Reading a nanobody interface with an Amphi-Trp domain-containing protein

The target is an Amphi-Trp domain-containing protein: MKEMAEESFIREGKGKLKVTIEGNDDKLETTINGSLKSVEEVAEMLGVNVENGRIEAVVDGVKVRMERGRLEMEFENGDRMTIERA

The starting nanobody, numbered sequentially rather than by an antibody scheme: DVQLVESGGGLVQPGGSLRLSCAASGFTISDYDMSWFRQAPGKEREFIGAIRTLFDLIYYADSEKGRFTISRDNSKNTLYLQMNSLRPEDTAVYYCAAGSNGPVRREEDVDYWGQGTLVTVSS

Folding the sequences together gives this model.
């Protein structure tokens, strides 16, 4: 049984992250406060391996790629979401 | 039966605060991208912000930056919108929404809508 505490890839704080969501016909760009957790922290949260300082895995149909300071998600509908240091 | 029921709307003075709730039934909100939209009189429905499922990433449309906060309580299957420093232009019907097909930011990303709750900001 998986106990889901609410956990985020984002560590709250003063840093800023650029969030980009792109579909076929649209692009949303916005900023959020905080910083990305480390690649190792995110890998533990997702239950995936880190290779060469990176994550490349599929989690619940979402392709996840991450390296220090940058997280990318590609969804089954073709949408892409990128989170990076602003 | 999938249902989203908003509550907490009402009349509030400029500069005031209001917390909206959205109770979900028929599905588990942590499995969906949950979001808030609003529609002011005479305008199209606009995206406020969303919380991504599995990873709890919260993001907002730029126009509401800093005044509104989205949160959820998975044990109560409820989504919240905390609104502070309210202005007359925030007067609108506020809608809870759920999507399962990519990150929500447009009406076409939404699978289920609530009925809406009216917020009126007036002196």
């Amino acid at each position: 049984m998986k106990e889901m505490a609410e956990e985020s890839f984002i560590r709250e704080g003063k840093g800023k992250l650029k969030v980009t969501i792109e579909g076929n016909d649209d692009k949303l760009e916005t900023t959020i406060n905080g910083s990305l957790k480390s690649v190792e922290e995110v890998a533990e949260m997702l239950g995936v391996n880190v290779e060469n300082g990176r994550i490349e895995a599929v989690v619940d149909g979402v392709k996840v790629r991450m390296e220090r300071g940058r997280l990318e998600m590609e969804f089954e509908n073709g949408d892409r979401m990128t989170i990076e240091r602003a | 039966d999938v249902q989203l029921v908003e509550s907490g709307g009402g009349l509030v003075q400029p500069g005031g605060s209001l917390r909206l709730s959205c109770a979900a039934s028929g599905f588990t909100i942590s499995d969906y991208d949950m979001s808030w939209f609003r529609q002011a009189p005479g305008k199209e429905r606009e995206f406020i912000g969303a919380i991504r499922t599995l990873f709890d990433l919260i993001y907002y449309a730029d126009s509401e930056k800093g005044r509104f906060t989205i949160s959820r309580d998975n044990s109560k299957n409820t989504l919240y919108l905390q609104m502070n420093s309210l202005r007359p232009e925030d007067t609108a019907v506020y809608y809870c929404a759920a999507g399962s097909n990519g990150p929500v930011r447009r009406e076409e990303d939404v699978d289920y809508w609530g009925q809406g709750t009216l917020v009126t900001v007036s002196s």

All structures and outcomes here are computed predictions rather than measurements, and real binding may differ.

What does G102E/R105K do in the binder's CDR3 loop?

Prediction: The candidate ranks far lower than the starting design, which remains the current lead. Arg105 forms salt bridges with target Asp26 and Asp79, and Gly102 grazes Asp79. The candidate cannot be placed reliably, but glutamate may repel this acidic patch, and lysine may bridge it less well.

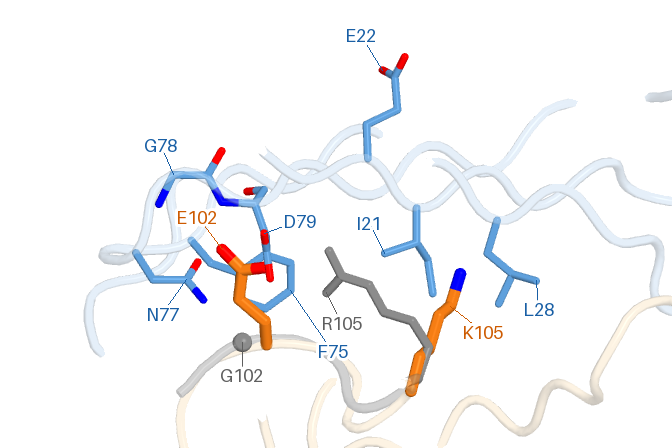
G102E/R105K overlaid on the earlier pose near target Ile21 and Asp79, with old side chains gray, new ones orange and target residues blue. The close-ups each come from a single predicted structure, whose polar contacts are dashed; some don't hold up in repeat predictions, and the text doesn't count them.

How does F55M/Y59F fare in CDR2?

Prediction: It comes out behind. The pose shifts, and position 55 leaves target Phe9 and Met73 for Glu7, Ile10 and Glu12. Phe59 keeps target Ile21 and Leu28 but loses Met81. Poorer coverage of the hydrophobic surface may be the cost.

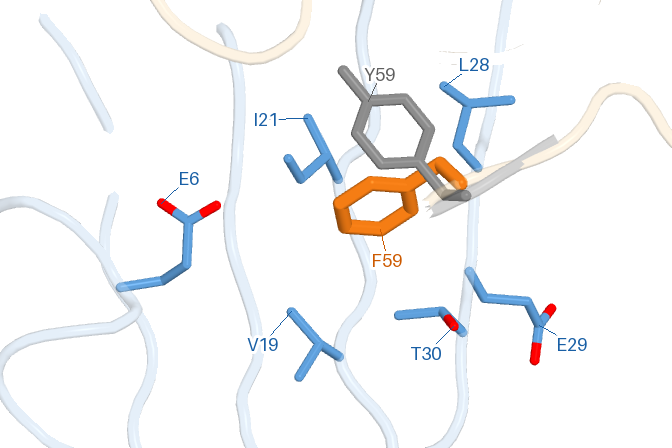
Y59F near target Ile21 and Leu28, with the old binder overlaid on the new pose.

What follows from R52V/F55Y/R106H, spanning both loops?

Prediction: The effect is strongly negative. Val52 keeps target Phe75 but no longer reaches Met81, while Tyr55 retains the old ring's contacts. His106 offers target Asp26 a hydrogen bond in place of a salt bridge. Lost reach and lost charge could both matter.

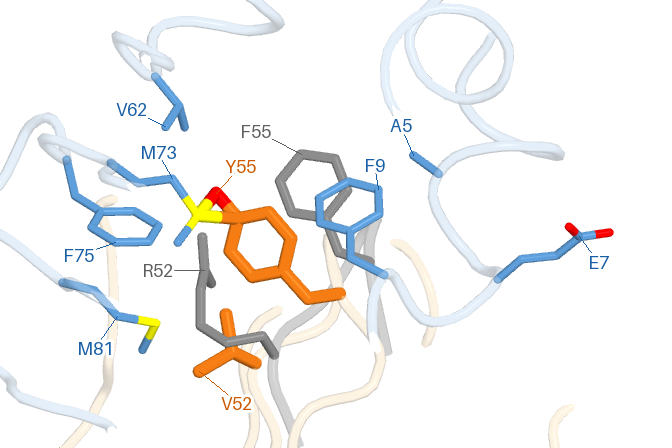
F55Y and R52V near target Phe9, Met73, Phe75 and Met81.

What about two serines, D56S/R105S?

Prediction: This candidate is far inferior by the score and has no dependable pose. Removing Asp56 should ease repulsion from target Glu6, so the loss of the binder's Arg105 salt bridges seems the likelier problem.

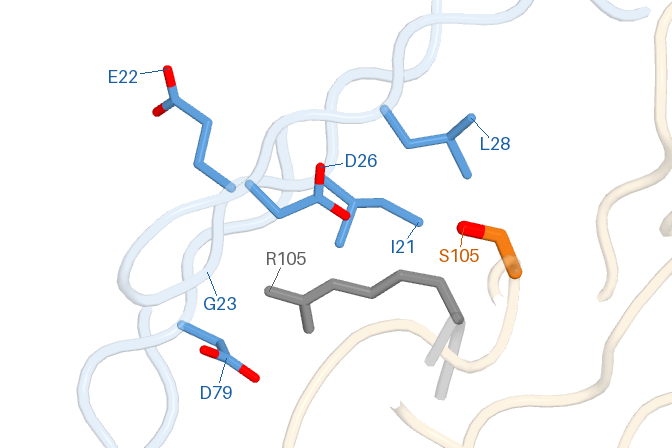
R105S near target Ile21, Asp26 and Asp79.

How does L57K/R106W compare with the current lead?

Prediction: It falls far behind, and its placement is uncertain. Leu57 rests against target Ile10, Met81 and Ile83, probably a poor setting for lysine's charge. Tryptophan also cannot replace the salt bridge from Arg106 to target Asp26.

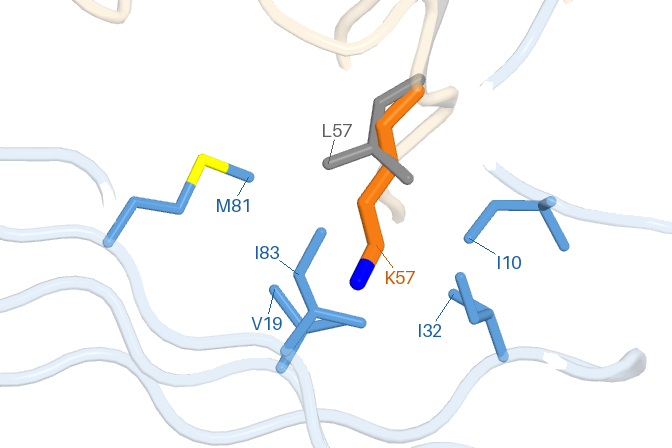
L57K overlaid on the earlier pose near target Ile10, Met81 and Ile83.

What happens when CDR3 takes N101Q/P103H/R105N?

Prediction: The combination is strongly deleterious. In the current lead, Asn101 contacts target Asn77, and Pro103 sits against target Ile21, Phe75 and Asp79. No reliable pose emerges, perhaps because the loop loses proline's rigidity and arginine's charge together.

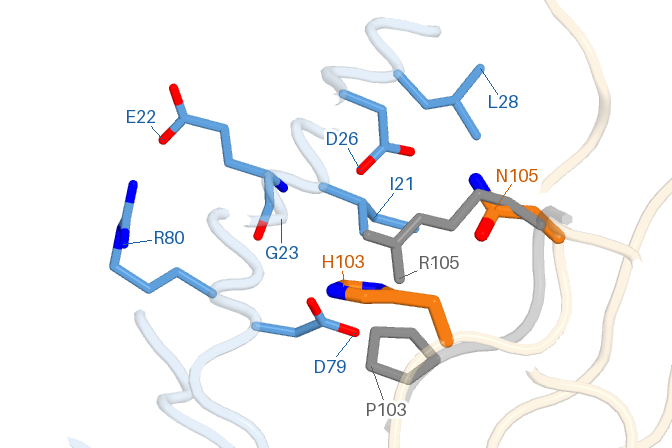
P103H and R105N overlaid on the earlier pose near target Ile21, Asp26 and Asp79.

Where does S100R/N101G, in the same loop, rank?

Prediction: It ranks about level and is not kept. Position 100 makes no lasting target contact as either residue. Gly101 still hydrogen-bonds to target Asn77 through the backbone, suggesting that the binder's asparagine side chain is dispensable.

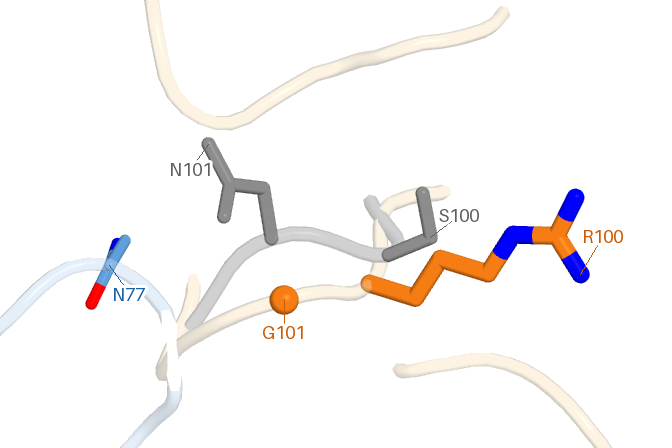
S100R/N101G with target Asn77.

What is the effect of D56Y/R105Y/R106N?

Prediction: It ranks much lower, with no trustworthy pose. Asp56 lies against target Glu6 and Ser8, but the likelier loss is in CDR3, where neutral side chains replace both arginines that pair with target Asp26.

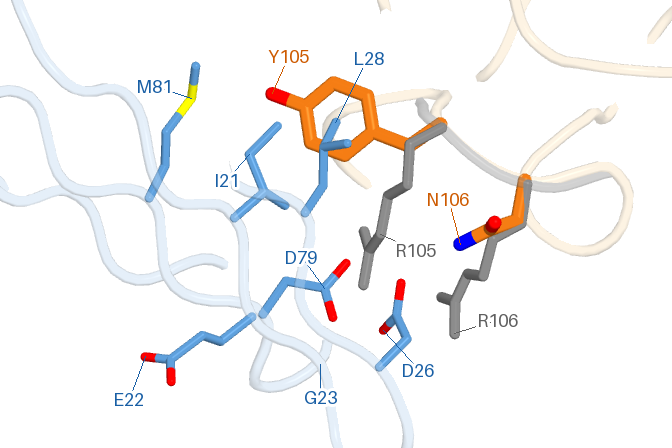
R105Y and R106N overlaid on the earlier pose near target Asp26 and Asp79.

How does the binder respond to Y59G/P103Y?

Prediction: It comes out far behind and cannot be positioned with confidence. Glycine removes the ring covering target Ile21, Leu28 and Met81, while tyrosine may be too bulky for proline's place beside target Phe75.

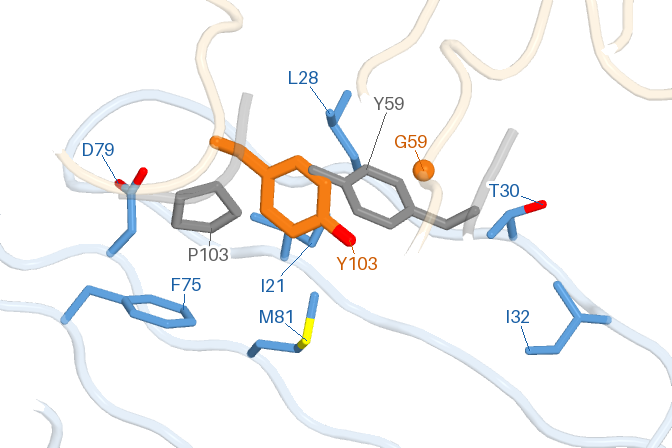
Y59G/P103Y near target Ile21, Leu28, Phe75 and Met81.

What does I58T/G102H/V104I bring?

Prediction: It ranks higher and becomes the current lead. His102 lies against target Phe75 and Asn77, which glycine only brushed, although binder Asn101 loses its backbone hydrogen bond. Position 58 still only grazes target Ile32, and position 104 has no lasting contact. The histidine's added surface is a plausible cause, but it is not tested alone.

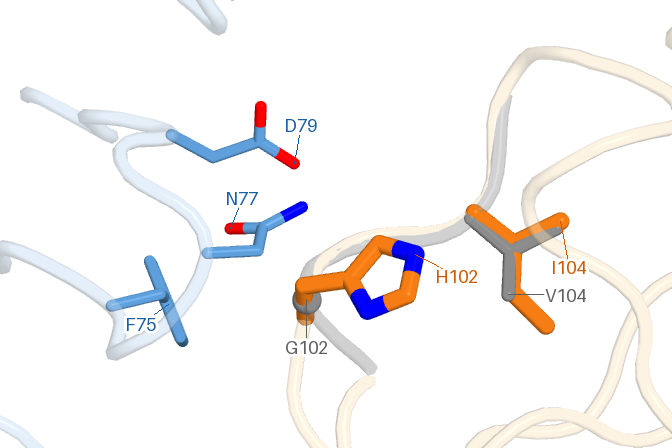
G102H and V104I with target Phe75, Asn77 and Asp79.

What comes of D31E/F55S/L57I/Y59E, across CDR1 and CDR2?

Prediction: The effect is strongly negative, leaving no credible pose. The substitutions at Asp31, which pairs with target Lys2, and at Leu57 are conservative. More probably, serine and glutamate are poor replacements for the rings covering target Phe9, Met73, Ile21 and Leu28.

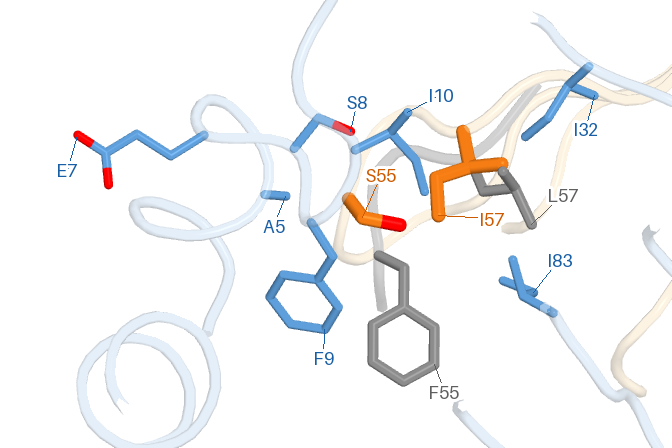
F55S and L57I overlaid on the earlier pose near target Phe9 and Ile10.

Where does F55L/R105N land?

Prediction: It ranks far below the current lead. Leu55 preserves the contacts with target Phe9 and Met73. Asn105 touches target Leu28 but loses Ile21 and both salt bridges, which apparently outweighs a new bridge from binder Arg106 to target Asp79.

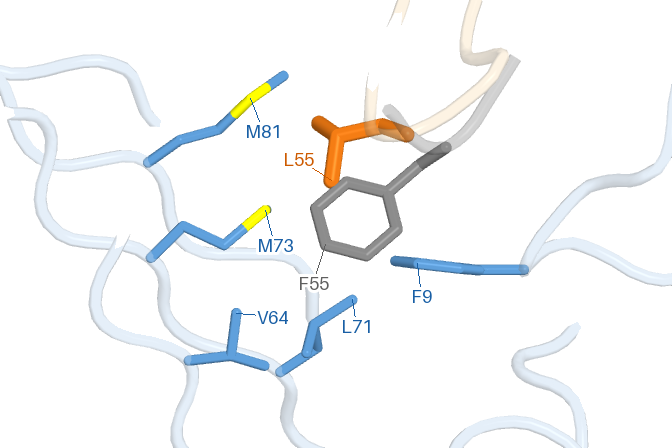
F55L near target Phe9, Leu71 and Met73.

How does R52Y/L54R/F55L/S100R perform?

Prediction: It comes out ahead, and all four substitutions carry forward. Tyr52 keeps target Phe75 and Met81 and adds Met73. Arg54 trades contact with target Val62 for a salt bridge to Asp60. Leu55 adds target Leu71 and a backbone hydrogen bond to Ser8, while Arg100 finds no steady partner. Fuller hydrophobic contact here and the new charge pair may together offset binder Tyr59 losing target Leu28 and Met81.

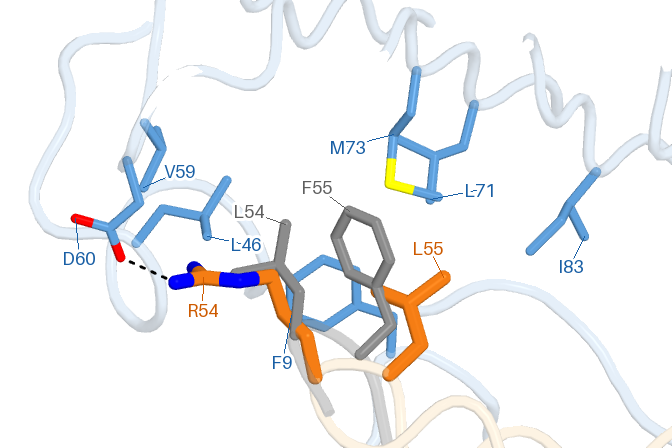
F55L and L54R near target Phe9, Asp60, Leu71 and Met73.

What does E108S/D111K do, further along CDR3?

Prediction: It is superior by the score and becomes the current lead. Neither position holds a target contact before or after, so direct contacts do not explain this. A more positive loop may suit the acidic target. Elsewhere, binder Tyr59 regains target Leu28, His102 hydrogen-bonds to target Asn77, and Arg105 reaches target Glu22.

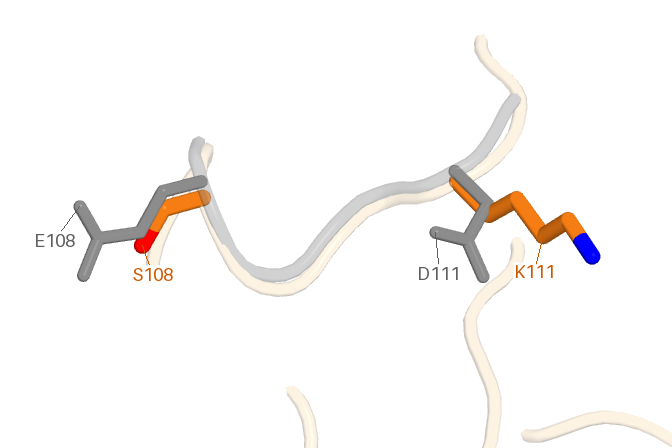
E108S/D111K, with no target residue close enough to draw.

What is the result of N101Q/R105I?

Prediction: The pair is strongly deleterious. Position 101 only skims target Phe75 either way. Ile105 keeps target Ile21 and Leu28 but loses Glu22 and both salt bridges, suggesting that hydrophobic contact alone is not enough here.

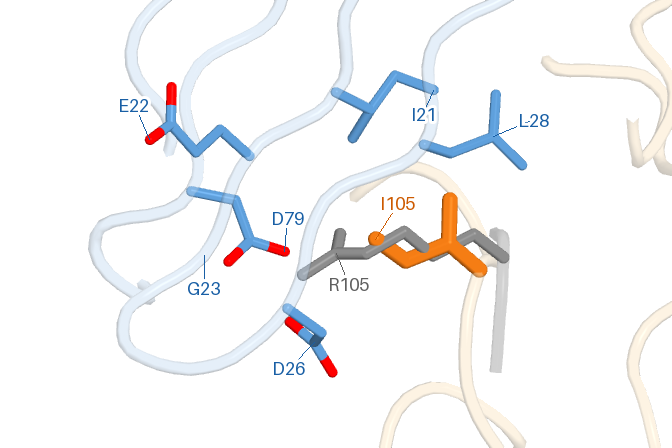
R105I near target Ile21, Asp26, Leu28 and Asp79.

How does D56Y/L57M/T58F/D109K compare?

Prediction: It is roughly neutral, so the current lead stays. Tyr56 adds target Glu6, Met57 adds target Val19, Ile32 and Ile83, and Phe58 remains peripheral. Lys109 turns a like-charge approach to target Asp79 into a salt bridge, while binder Arg106 switches from Asp79 to target Asp25. These favorable-looking contacts do not explain the unchanged rank.

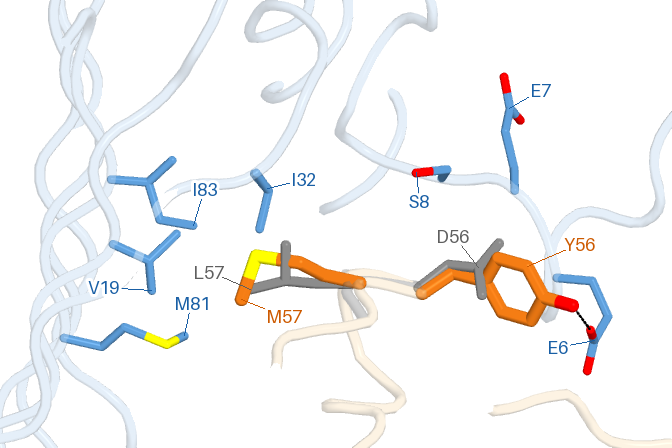
L57M and D56Y near target Glu6, Ser8, Val19 and Ile32.

What about two threonines, D31T/H102T?

Prediction: The candidate ranks about the same and is set aside. Position 31 has no lasting contact here. Thr102 exchanges histidine's contacts with target Phe75 and Asn77 for a hydrogen bond to Asp79, possibly an even trade.

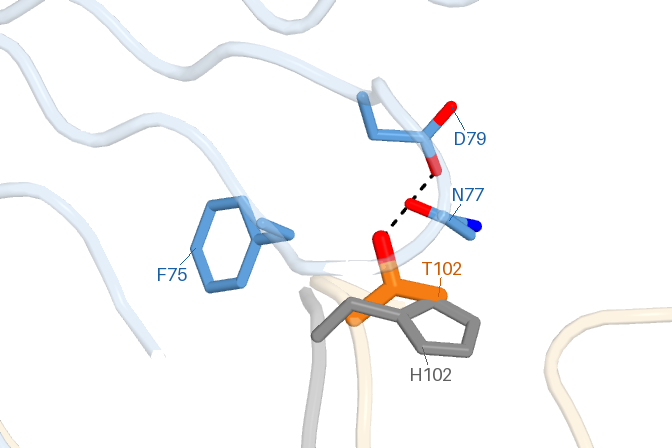
H102T near target Phe75, Asn77 and Asp79.

What happens with Y59M/R105N?

Prediction: It is far inferior by the score, with no reliable placement. Tyr59 and Arg105 both touch target Ile21 and Leu28, so the pair probably disturbs that patch as well as removing the arginine's salt bridges.

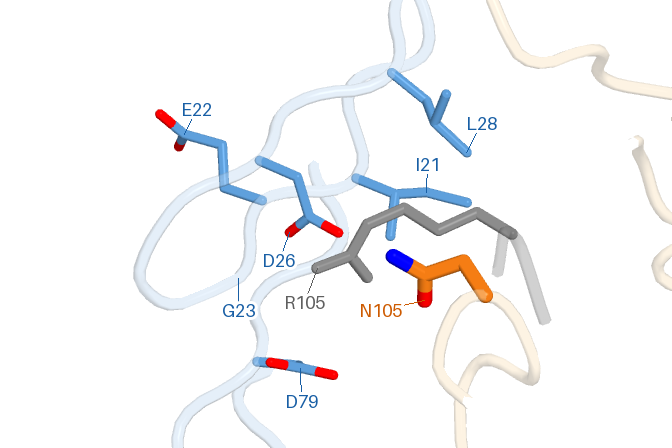
R105N near target Ile21, Asp26, Leu28 and Asp79.

How do two aromatic substitutions, D56Y/R105F, fare?

Prediction: The candidate comes out far behind. Tyr56 keeps the backbone hydrogen bond to target Ser8. Phe105 touches target Ile21, Asp26 and Leu28 without pairing charges, and the pose shifts, separating binder Tyr52 and Leu55 from target Met73 and Leu71. Since D56Y also appears in a neutral candidate, R105F is the likelier cause.

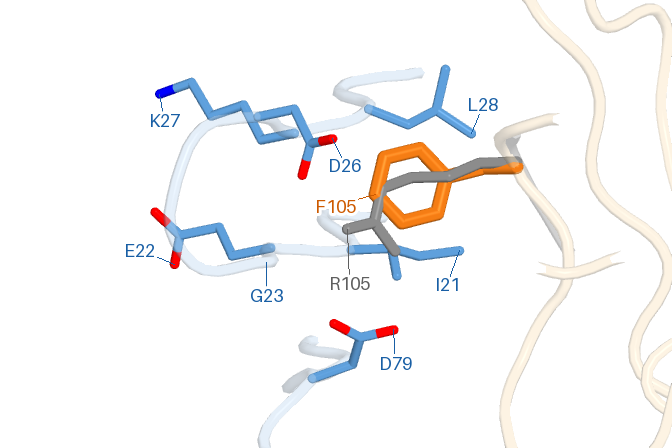
R105F near target Ile21, Asp26, Leu28 and Asp79.

The best design overall carries R52Y/L54R/F55L/I58T/S100R/G102H/V104I/E108S/D111K. It ranks far higher than the start, and its interface is predicted with confidence.

Its sequence: DVQLVESGGGLVQPGGSLRLSCAASGFTISDYDMSWFRQAPGKEREFIGAIYTRLDLTYYADSEKGRFTISRDNSKNTLYLQMNSLRPEDTAVYYCAAGRNHPIRRESDVKYWGQGTLVTVSS

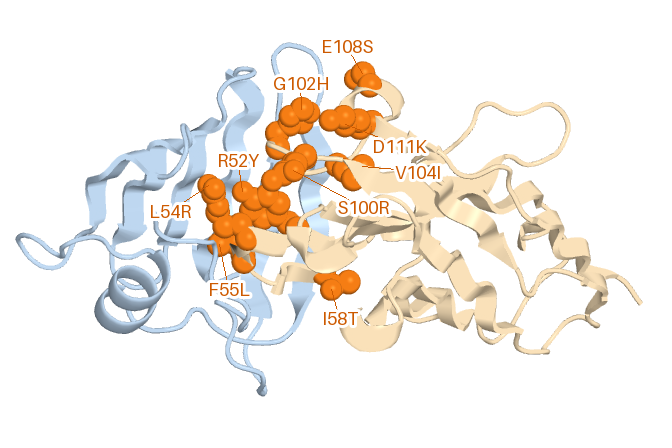
The final complex, with the target pale blue, the binder pale orange and side chains that differ from the start as orange spheres.

The predictions favor a binder that covers the target's hydrophobic surface and sets positive charges against its acidic loops. Binder Tyr52, Leu55, Leu57, Tyr59 and Pro103 supply the aromatic and aliphatic cover for target Phe9, Ile10, Ile21, Leu28, Met73, Phe75 and Met81. Around them, binder Asp56 hydrogen-bonds to target Ser8, Tyr60 and Asp62 to target Thr30, and His102 to target Asn77, though threonine also appears tolerated at 102.

The most consistent preference is for binder Arg105, bridging target Asp26 and Asp79. Every candidate that replaces it, even with lysine, ranks far lower, although each also carries another substitution. The favored design supports it with Arg106, pairs Arg54 with target Asp60, and drops the acidic side chains at 108 and 111. The predictions argue against removing Arg105 or Arg106, putting bulky rings at 103, or placing very small or charged side chains at 55, 57 and 59.